User: The target is a polymerase beta nucleotidyltransferase domain-containing protein from Pseudomonadota: MHAALETLTLSPEQLEIIRQILHRHVPQYAVWAFGSRTKGTAKPYSDLDLAVITTREPLPLSVHADLTDAFSESDLPWKVDLADWQLLSEAFRTEIAKHYVVLQKADKTNRLPENPRPPKH

The starting binder is a nanobody, numbered sequentially along its chain: QVQLQESGGGLVQPGGSLRLSCAASGSISGIWILGWYRQPPGKQREWVATITSSGGTDYADSVKGRFAISRDNAKNTVYLQMNDLKPEDTAVYYCNAISADDESWGQGTQVTVSS

Modelled complex:
């Protein structure tokens, strides 16, 4: 059951950072937030738990790495934990599905991703 | 887009049984998670039961051992068998379907457990 976006314990500025990173790197995938920040139990530095809703195959390793790096280099004050839906157990998928927030809907137009970011170093 | 329609609700005495059905207007083969939720009078909607595409099931503690979820993929139908019904099971029951692209809900069916 998806919950309203307003239930996320994020500032509007943090939400915009997250949405821009997700749209730049994985515009073709839905992304759901789950865990403590969706349930009102988050501590100030709790992780943000995101599931990238893959349907046929896991994300390519390069896409996953670039997405992780983008969050690490961002101004977000806490860690973003990325889950790949195809790699999750059925038990974990059903737990996520009980309470989640939709951060991004899938773009079925199969848009080309933006250019990769430069290496960190 | 799948459309969902519940049926089988009604008035039943405590200790009675009902079977709810949820008919889908299209194929459920792409649906990852099917479930039942309920909304008791004056309360928020709460999770009741889930069935996965592989047939794995899970239940809320309040209904475990009394309710059974099942699916018939050939008929595009999900069922909820409710046994040993109690007044606290009184609610509108909703069928739910979750896929990559969408979350779909039925309109609900009323179950009333009263002596």
């Amino acid at each position: 059951m998806h919950a309203a976006l307003e239930t996320l314990t994020l500032s509007p500025e943090q939400l915009e950072i997250i949405r821009q990173i997700l749209h730049r790197h994985v515009p073709q995938y839905a992304v759901w937030a789950f865990g403590s920040r969706t349930k009102g139990t988050a501590k100030p530095y709790s992780d943000l738990d995101l599931a990238v809703i893959t349907t046929r195959e896991p994300l390519p390793l390069s896409v996953h790495a670039d997405l992780t790096d983008a969050f690490s280099e961002s101004d977000l004050p806490w860690k973003v934990d990325l889950a790949d839906w195809q790699l999750l157990s059925e038990a974990f998928r059903t737990e996520i599905a009980k309470h989640y927030v939709v951060l991004q809907k899938a773009d079925k137009t199969n848009r080309l991703p933006e250019n990769p970011r430069p290496p960190k170093h | 887009q799948v459309q969902l329609q519940e049926s089988g609700g009604g008035l039943v005495q405590p200790g009675g049984s009902l079977r709810l059905s949820c008919a889908a207007s299209g194929s459920i083969s792409g649906i990852w998670i099917l479930g039942w939720y309920r909304q008791p009078p004056g309360k928020q909607r709460e999770w009741v039961a889930t069935i996965t595409s592989s047939g794995g099931t899970d239940y809320a503690d309040s209904v475990k051992g009394r309710f059974a979820i099942s699916r018939d993929n050939a008929k595009n139908t999900v069922y909820l068998q409710m046994n040993d019904l109690k007044p606290e099971d009184t609610a509108v029951y909703y069928c739910n379907a979750i896929s990559a692209d969408d979350e779909s809900w039925g309109q609900g069916t009323q179950v009333t457990v009263s002596s």

Where do they meet?

Advisor: The site includes helical target residues W85, E90, T94 and K98, strand residue W32, and loop residues M1, H2, I53, T55, Y100 and K108. The nanobody uses all three binding loops, CDR1 to CDR3, plus part of its framework. Every structure here is computed, and every effect comes from comparing predicted interfaces, with nothing measured. Each variant is judged against the parent, the best design up to that point.

User: Binder S53 in CDR2 grazes target E90. Binder E103 in CDR3 packs on target M1 and hydrogen-bonds to the M1 and H2 backbone, and to the H2 and Y100 side chains. Would S53V with E103L make the binder better?

Advisor: Probably not; it looks worse. No reliable pose emerges. Leucine cannot make glutamate's hydrogen bonds, which may matter, but valine could share the blame.

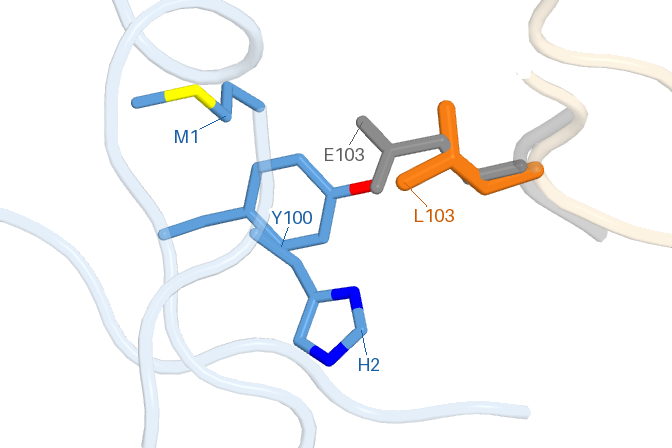
E103L near target M1, H2 and Y100, overlaid on the parent's pose, with the old side chain gray, the new one orange and target residues blue. Here and below, any dashes link polar atoms that lie close in one sampled model; only those that persist from model to model count as bonds in the text.

User: Binder I33 in CDR1 rests on target W85, and binder A100 in CDR3 on target T55. With I33V and A100I, is binding tightened or loosened?

Advisor: Loosened, by the look of the prediction, with no settled placement. Valine may give up packing while isoleucine crowds T55; the two cannot be separated here.

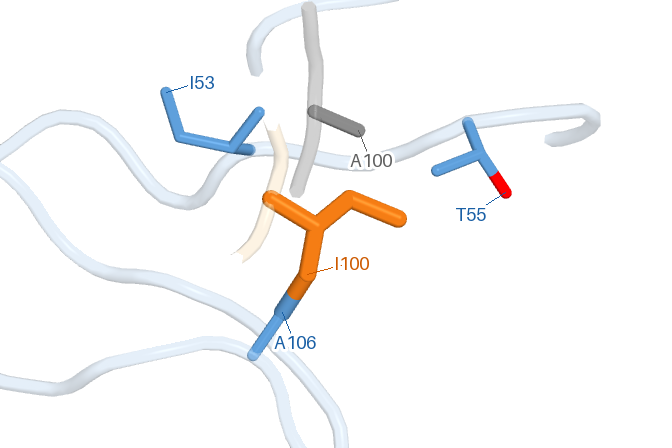
A100I with target I53, T55 and A106.

User: Binder D101 in CDR3 packs against target K108 and forms a salt bridge with it. Is D101E an upgrade when paired with E103M, at the glutamate holding the target's N-terminus?

Advisor: No, a predicted downgrade, and the docking is uncertain. Position 101 keeps its charge, so losing the carboxylate at 103 seems the more drastic change.

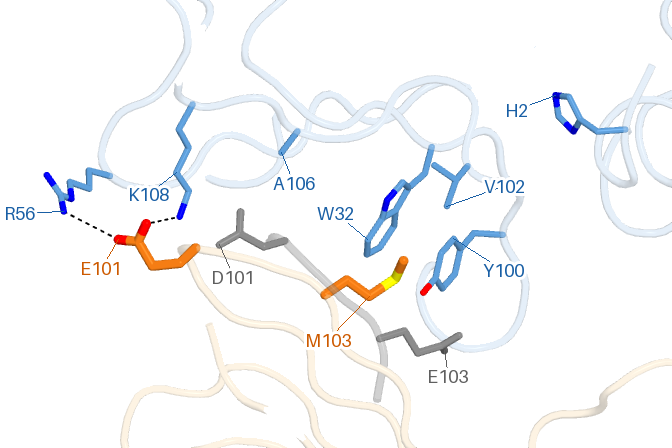
E103M and D101E with target H2, Y100 and K108.

User: Binder S99 in CDR3 only brushes target W32. Do S99N and I33V, beside target W85, leave the target bound more firmly than the parent does?

Advisor: No, less firmly in the model, which finds no dependable pose. I33V has now appeared in two poorer variants, making it a suspect, though never on its own.

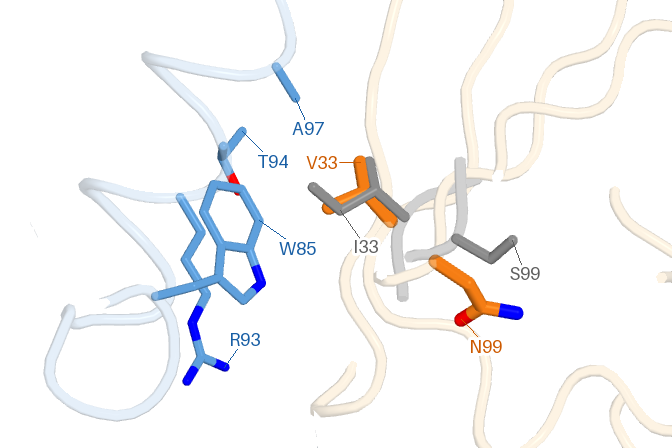
I33V and S99N with target W85, R93, T94 and A97.

User: Would D101E alone, lengthening the binder's salt-bridge partner for target K108, make it better?

Advisor: Probably not; it looks unchanged, so the parent stays. The glutamate makes only glancing contact with K108. That suggests the bridge is dispensable, and points to E103M as the trouble in the earlier pair.

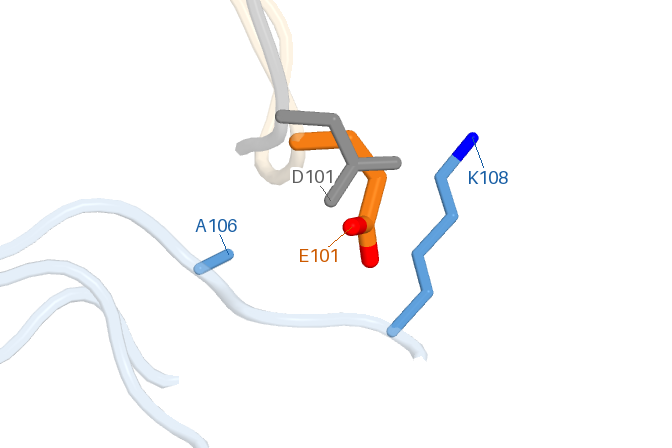
D101E with target A106 and K108.

User: Binder T52 in CDR2 packs on target E90 and hydrogen-bonds to it. With T52R, plus A100S against target T55, is binding tightened or loosened?

Advisor: Loosened, the prediction suggests, and no clear pose survives. Arginine complements E90 in charge but may be too long for threonine's place. Serine's added polarity could also hurt.

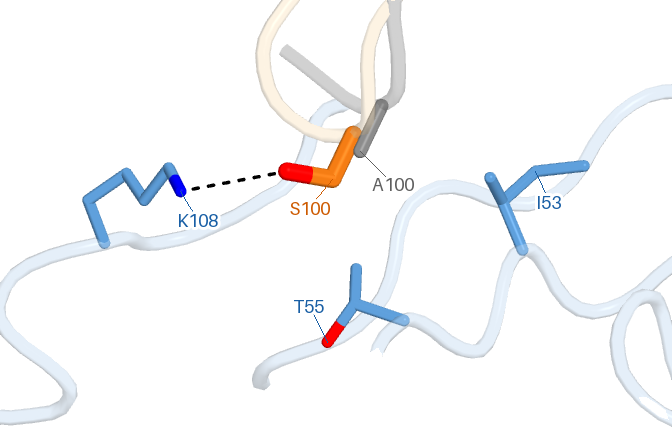
A100S with target I53, T55 and K108.

User: Binder G56 in CDR2 has no lasting target contact, while binder D101 pairs with target K108. Is G56I with D101F an upgrade?

Advisor: Yes, a predicted upgrade, and this becomes the parent. I56 packs on target E90, and F101 trades the salt bridge for packing on target A106. Added nonpolar contact may explain the gain, but neither replacement can claim it alone.

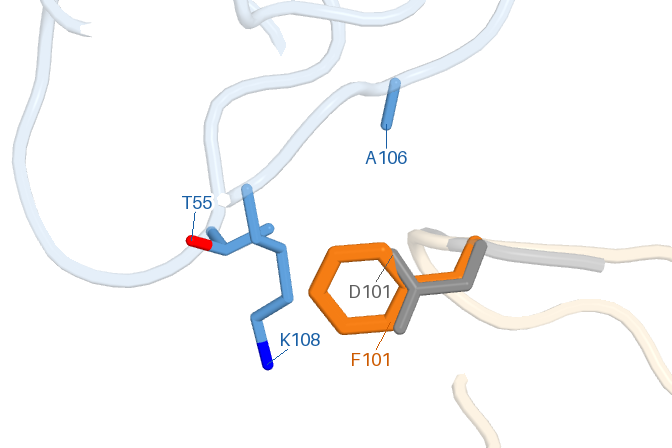
D101F with target T55, A106 and K108.

User: In this parent, binder I98 in CDR3 packs on target W32 and A97, and binder E103 still holds target M1, H2 and Y100. Do I98Y and E103G leave the target bound more firmly?

Advisor: No, far less firmly as modelled, with no trustworthy pose. Tyrosine may overfill the space beside target W32, and glycine removes the whole hydrogen-bonding side chain.

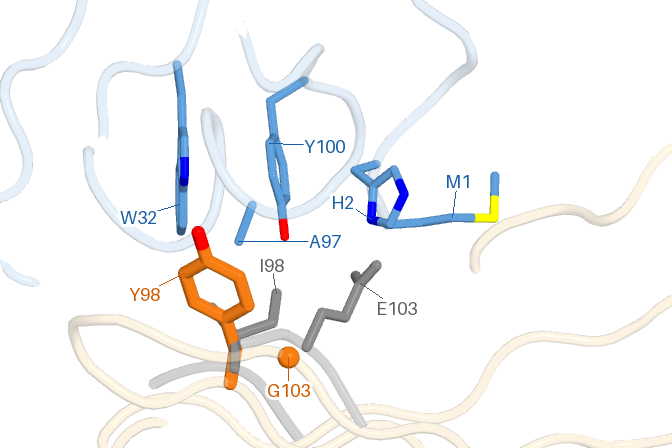
I98Y and E103G, overlaid on the parent's pose, with target M1, H2, W32, A97 and Y100.

User: Binder I33 now touches target W85, R93, T94 and A97. Would I33V make the binder better alongside E103Y, at the target's N-terminus?

Advisor: Probably not; it looks much worse, and the complex is poorly defined. Tyrosine can hydrogen-bond but lacks glutamate's charge and shape, while valine shortens a well-surrounded side chain. Either could be responsible.

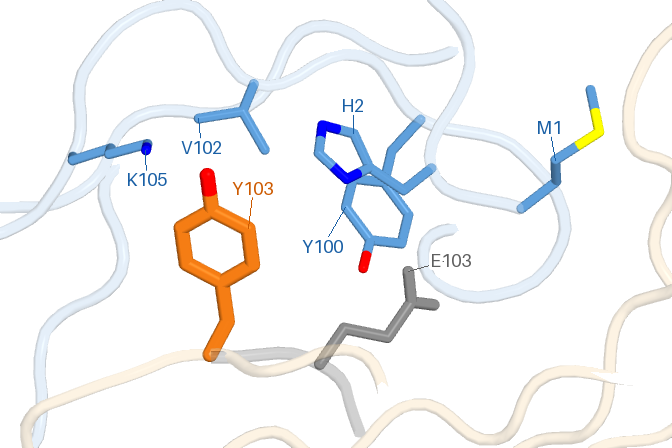
E103Y with target M1, H2 and Y100.

User: Binder A100 sits against target T55. With A100T alone, is binding tightened or loosened?

Advisor: Greatly loosened, going by the prediction, and no convincing pose remains. This isolates the position. Isoleucine, serine and threonine are all larger than alanine, so the likeliest reading is that there is room for little beyond a methyl group.

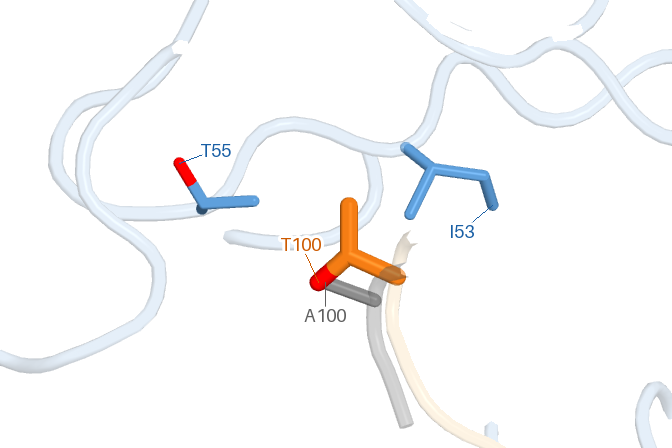
A100T with target I53 and T55.

User: Binder W32 in CDR1 lies across target I53, T55 and W85. Is W32V an upgrade?

Advisor: No, a large predicted downgrade, without a reliable placement. Valine is hydrophobic too, but probably cannot span the surface that tryptophan's broad ring covers.

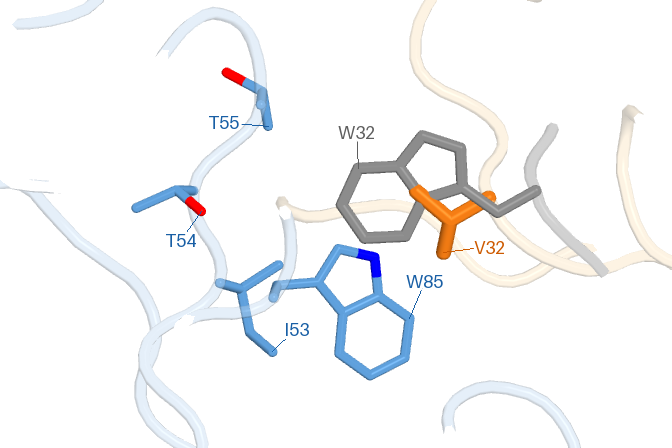
W32V with target I53, T54, T55 and W85.

User: Take that same binder tryptophan, and binder T52, which hydrogen-bonds to target E90. Do W32I and T52D leave the target bound more firmly?

Advisor: No, the expected hold is far weaker, and the pose is unresolved. Isoleucine presumably shares valine's short reach, and aspartate would put a negative charge next to E90. Their separate costs are unknown.

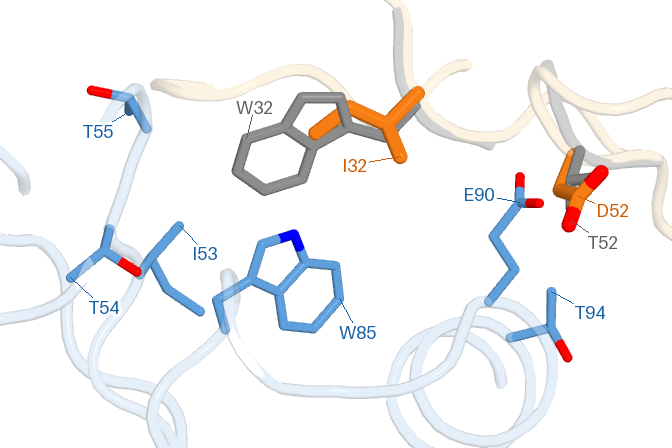
W32I and T52D, overlaid on the parent's pose, with target I53, T55, W85 and E90.

User: Binder I98 contacts target W32 and A97, while binder S99 has no steady partner in this parent. Would I98V with S99E make the binder better?

Advisor: Probably not; it looks much worse, with no firm docking. Position 98 may need isoleucine's particular size, since variants with larger and smaller residues both suffer, but the new charge at 99 could equally be at fault.

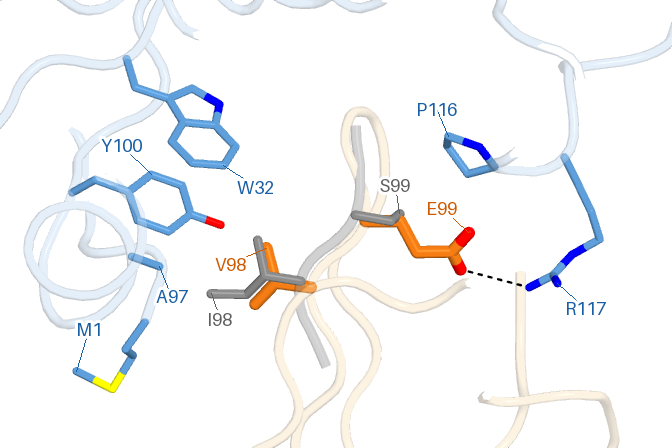
I98V and S99E with target M1, W32, A97 and Y100.

User: Binder D102 in CDR3 makes no consistent target contact. With D102G, is binding tightened or loosened?

Advisor: Greatly tightened, by the look of the model, so this is the new parent. G102 has no steady contact either. Instead, binder S53 gains side-chain and backbone hydrogen bonds to target E90, and binder S54 adds one from its backbone. Meanwhile binder I33, I56 and F101 lose their packing on target A97, E90 and A106, respectively. Glycine may let CDR3 relax and the nanobody reseat, or shedding the charge may help; local contacts do not explain it.

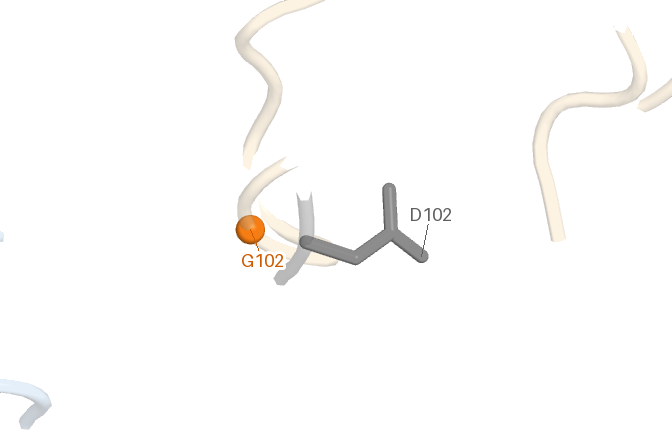
D102G, with no target residue close enough to be drawn.

User: Binder W32 still covers target I53, T55 and W85, and binder E103 still bonds to target M1, H2 and Y100. Is W32I with E103W an upgrade?

Advisor: No, a steep downgrade in the prediction, leaving no credible pose. The variant gives up both the broad ring and the carboxylate, and a tryptophan at 103 is unlikely to replace either.

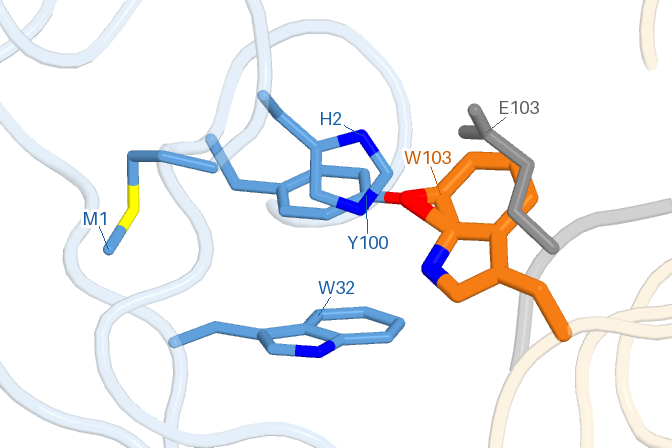
E103W with target M1, H2, W32 and Y100.

User: Does W32D alone, at the binder's contact with target I53, T55 and W85, leave the target bound more firmly?

Advisor: No, far less firmly by the computation, with no clear placement. Like valine and isoleucine, aspartate is probably too small, and it also brings charge to a largely nonpolar patch.

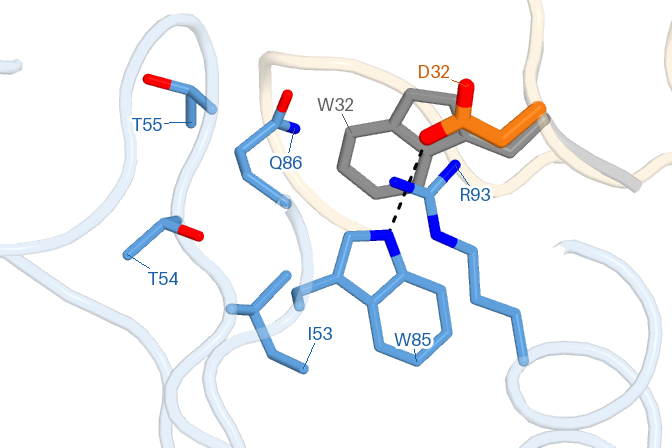
W32D with target I53, T55, W85 and R93.

User: Binder S29 in CDR1 has no regular target contact, and binder F101 now packs on target R111. Would S29A with F101E make the binder better?

Advisor: Probably, yes, and both are carried forward. A29 still has no steady contact, E101 merely skims target K108, and binder E103 loses its bond to the H2 side chain. These contacts do not account for the gain. An acid may suit the nearby target K108 and R111, but S29A could contribute too.

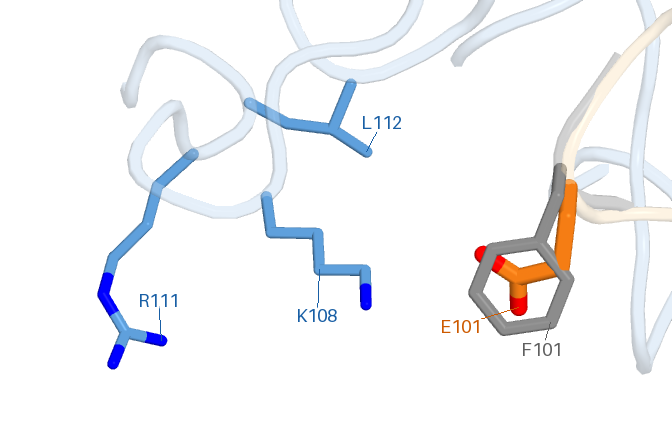
F101E with target K108, R111 and L112.

User: Which design comes out best overall?

Advisor: That last variant, carrying S29A, G56I, D101E and D102G relative to the start. It is predicted to be far better than the starting nanobody, with a confidently modelled interface: QVQLQESGGGLVQPGGSLRLSCAASGSIAGIWILGWYRQPPGKQREWVATITSSGITDYADSVKGRFAISRDNAKNTVYLQMNDLKPEDTAVYYCNAISAEGESWGQGTQVTVSS

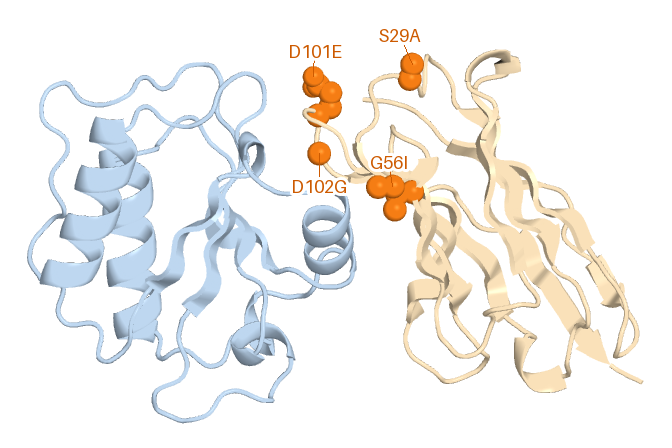
The whole final complex, with the target pale blue, the binder pale orange and side chains that differ from the start as orange spheres.

User: What does this target want from a binder?

Advisor: The predictions favor a broad aromatic side chain at binder 32, covering target I53, T55 and W85, and a tiny one at binder 100, against T55. Single replacements support both.

They also favor keeping glutamate at binder 103 for the target's N-terminal backbone and Y100, isoleucine at 33 against target W85, R93 and T94, and isoleucine at 98 against target W32 and A97. Small hydroxyl residues at binder 52 to 54 suit target E90. This evidence is less direct, since replacements there come only in pairs and S54 is untested.

The framework contacts are also untested: binder Y37, R45 and W105 surround target M1, and binder W47 packs on target K98, which forms a salt bridge with binder D58 in CDR2.

Glycine is favored over aspartate at binder 102 despite having no steady target contact, while 101 tolerates several side chains and appears not to need its salt bridge. The predictions argue against shrinking binder W32, enlarging binder A100, removing the acid at 103, or putting charge at 52.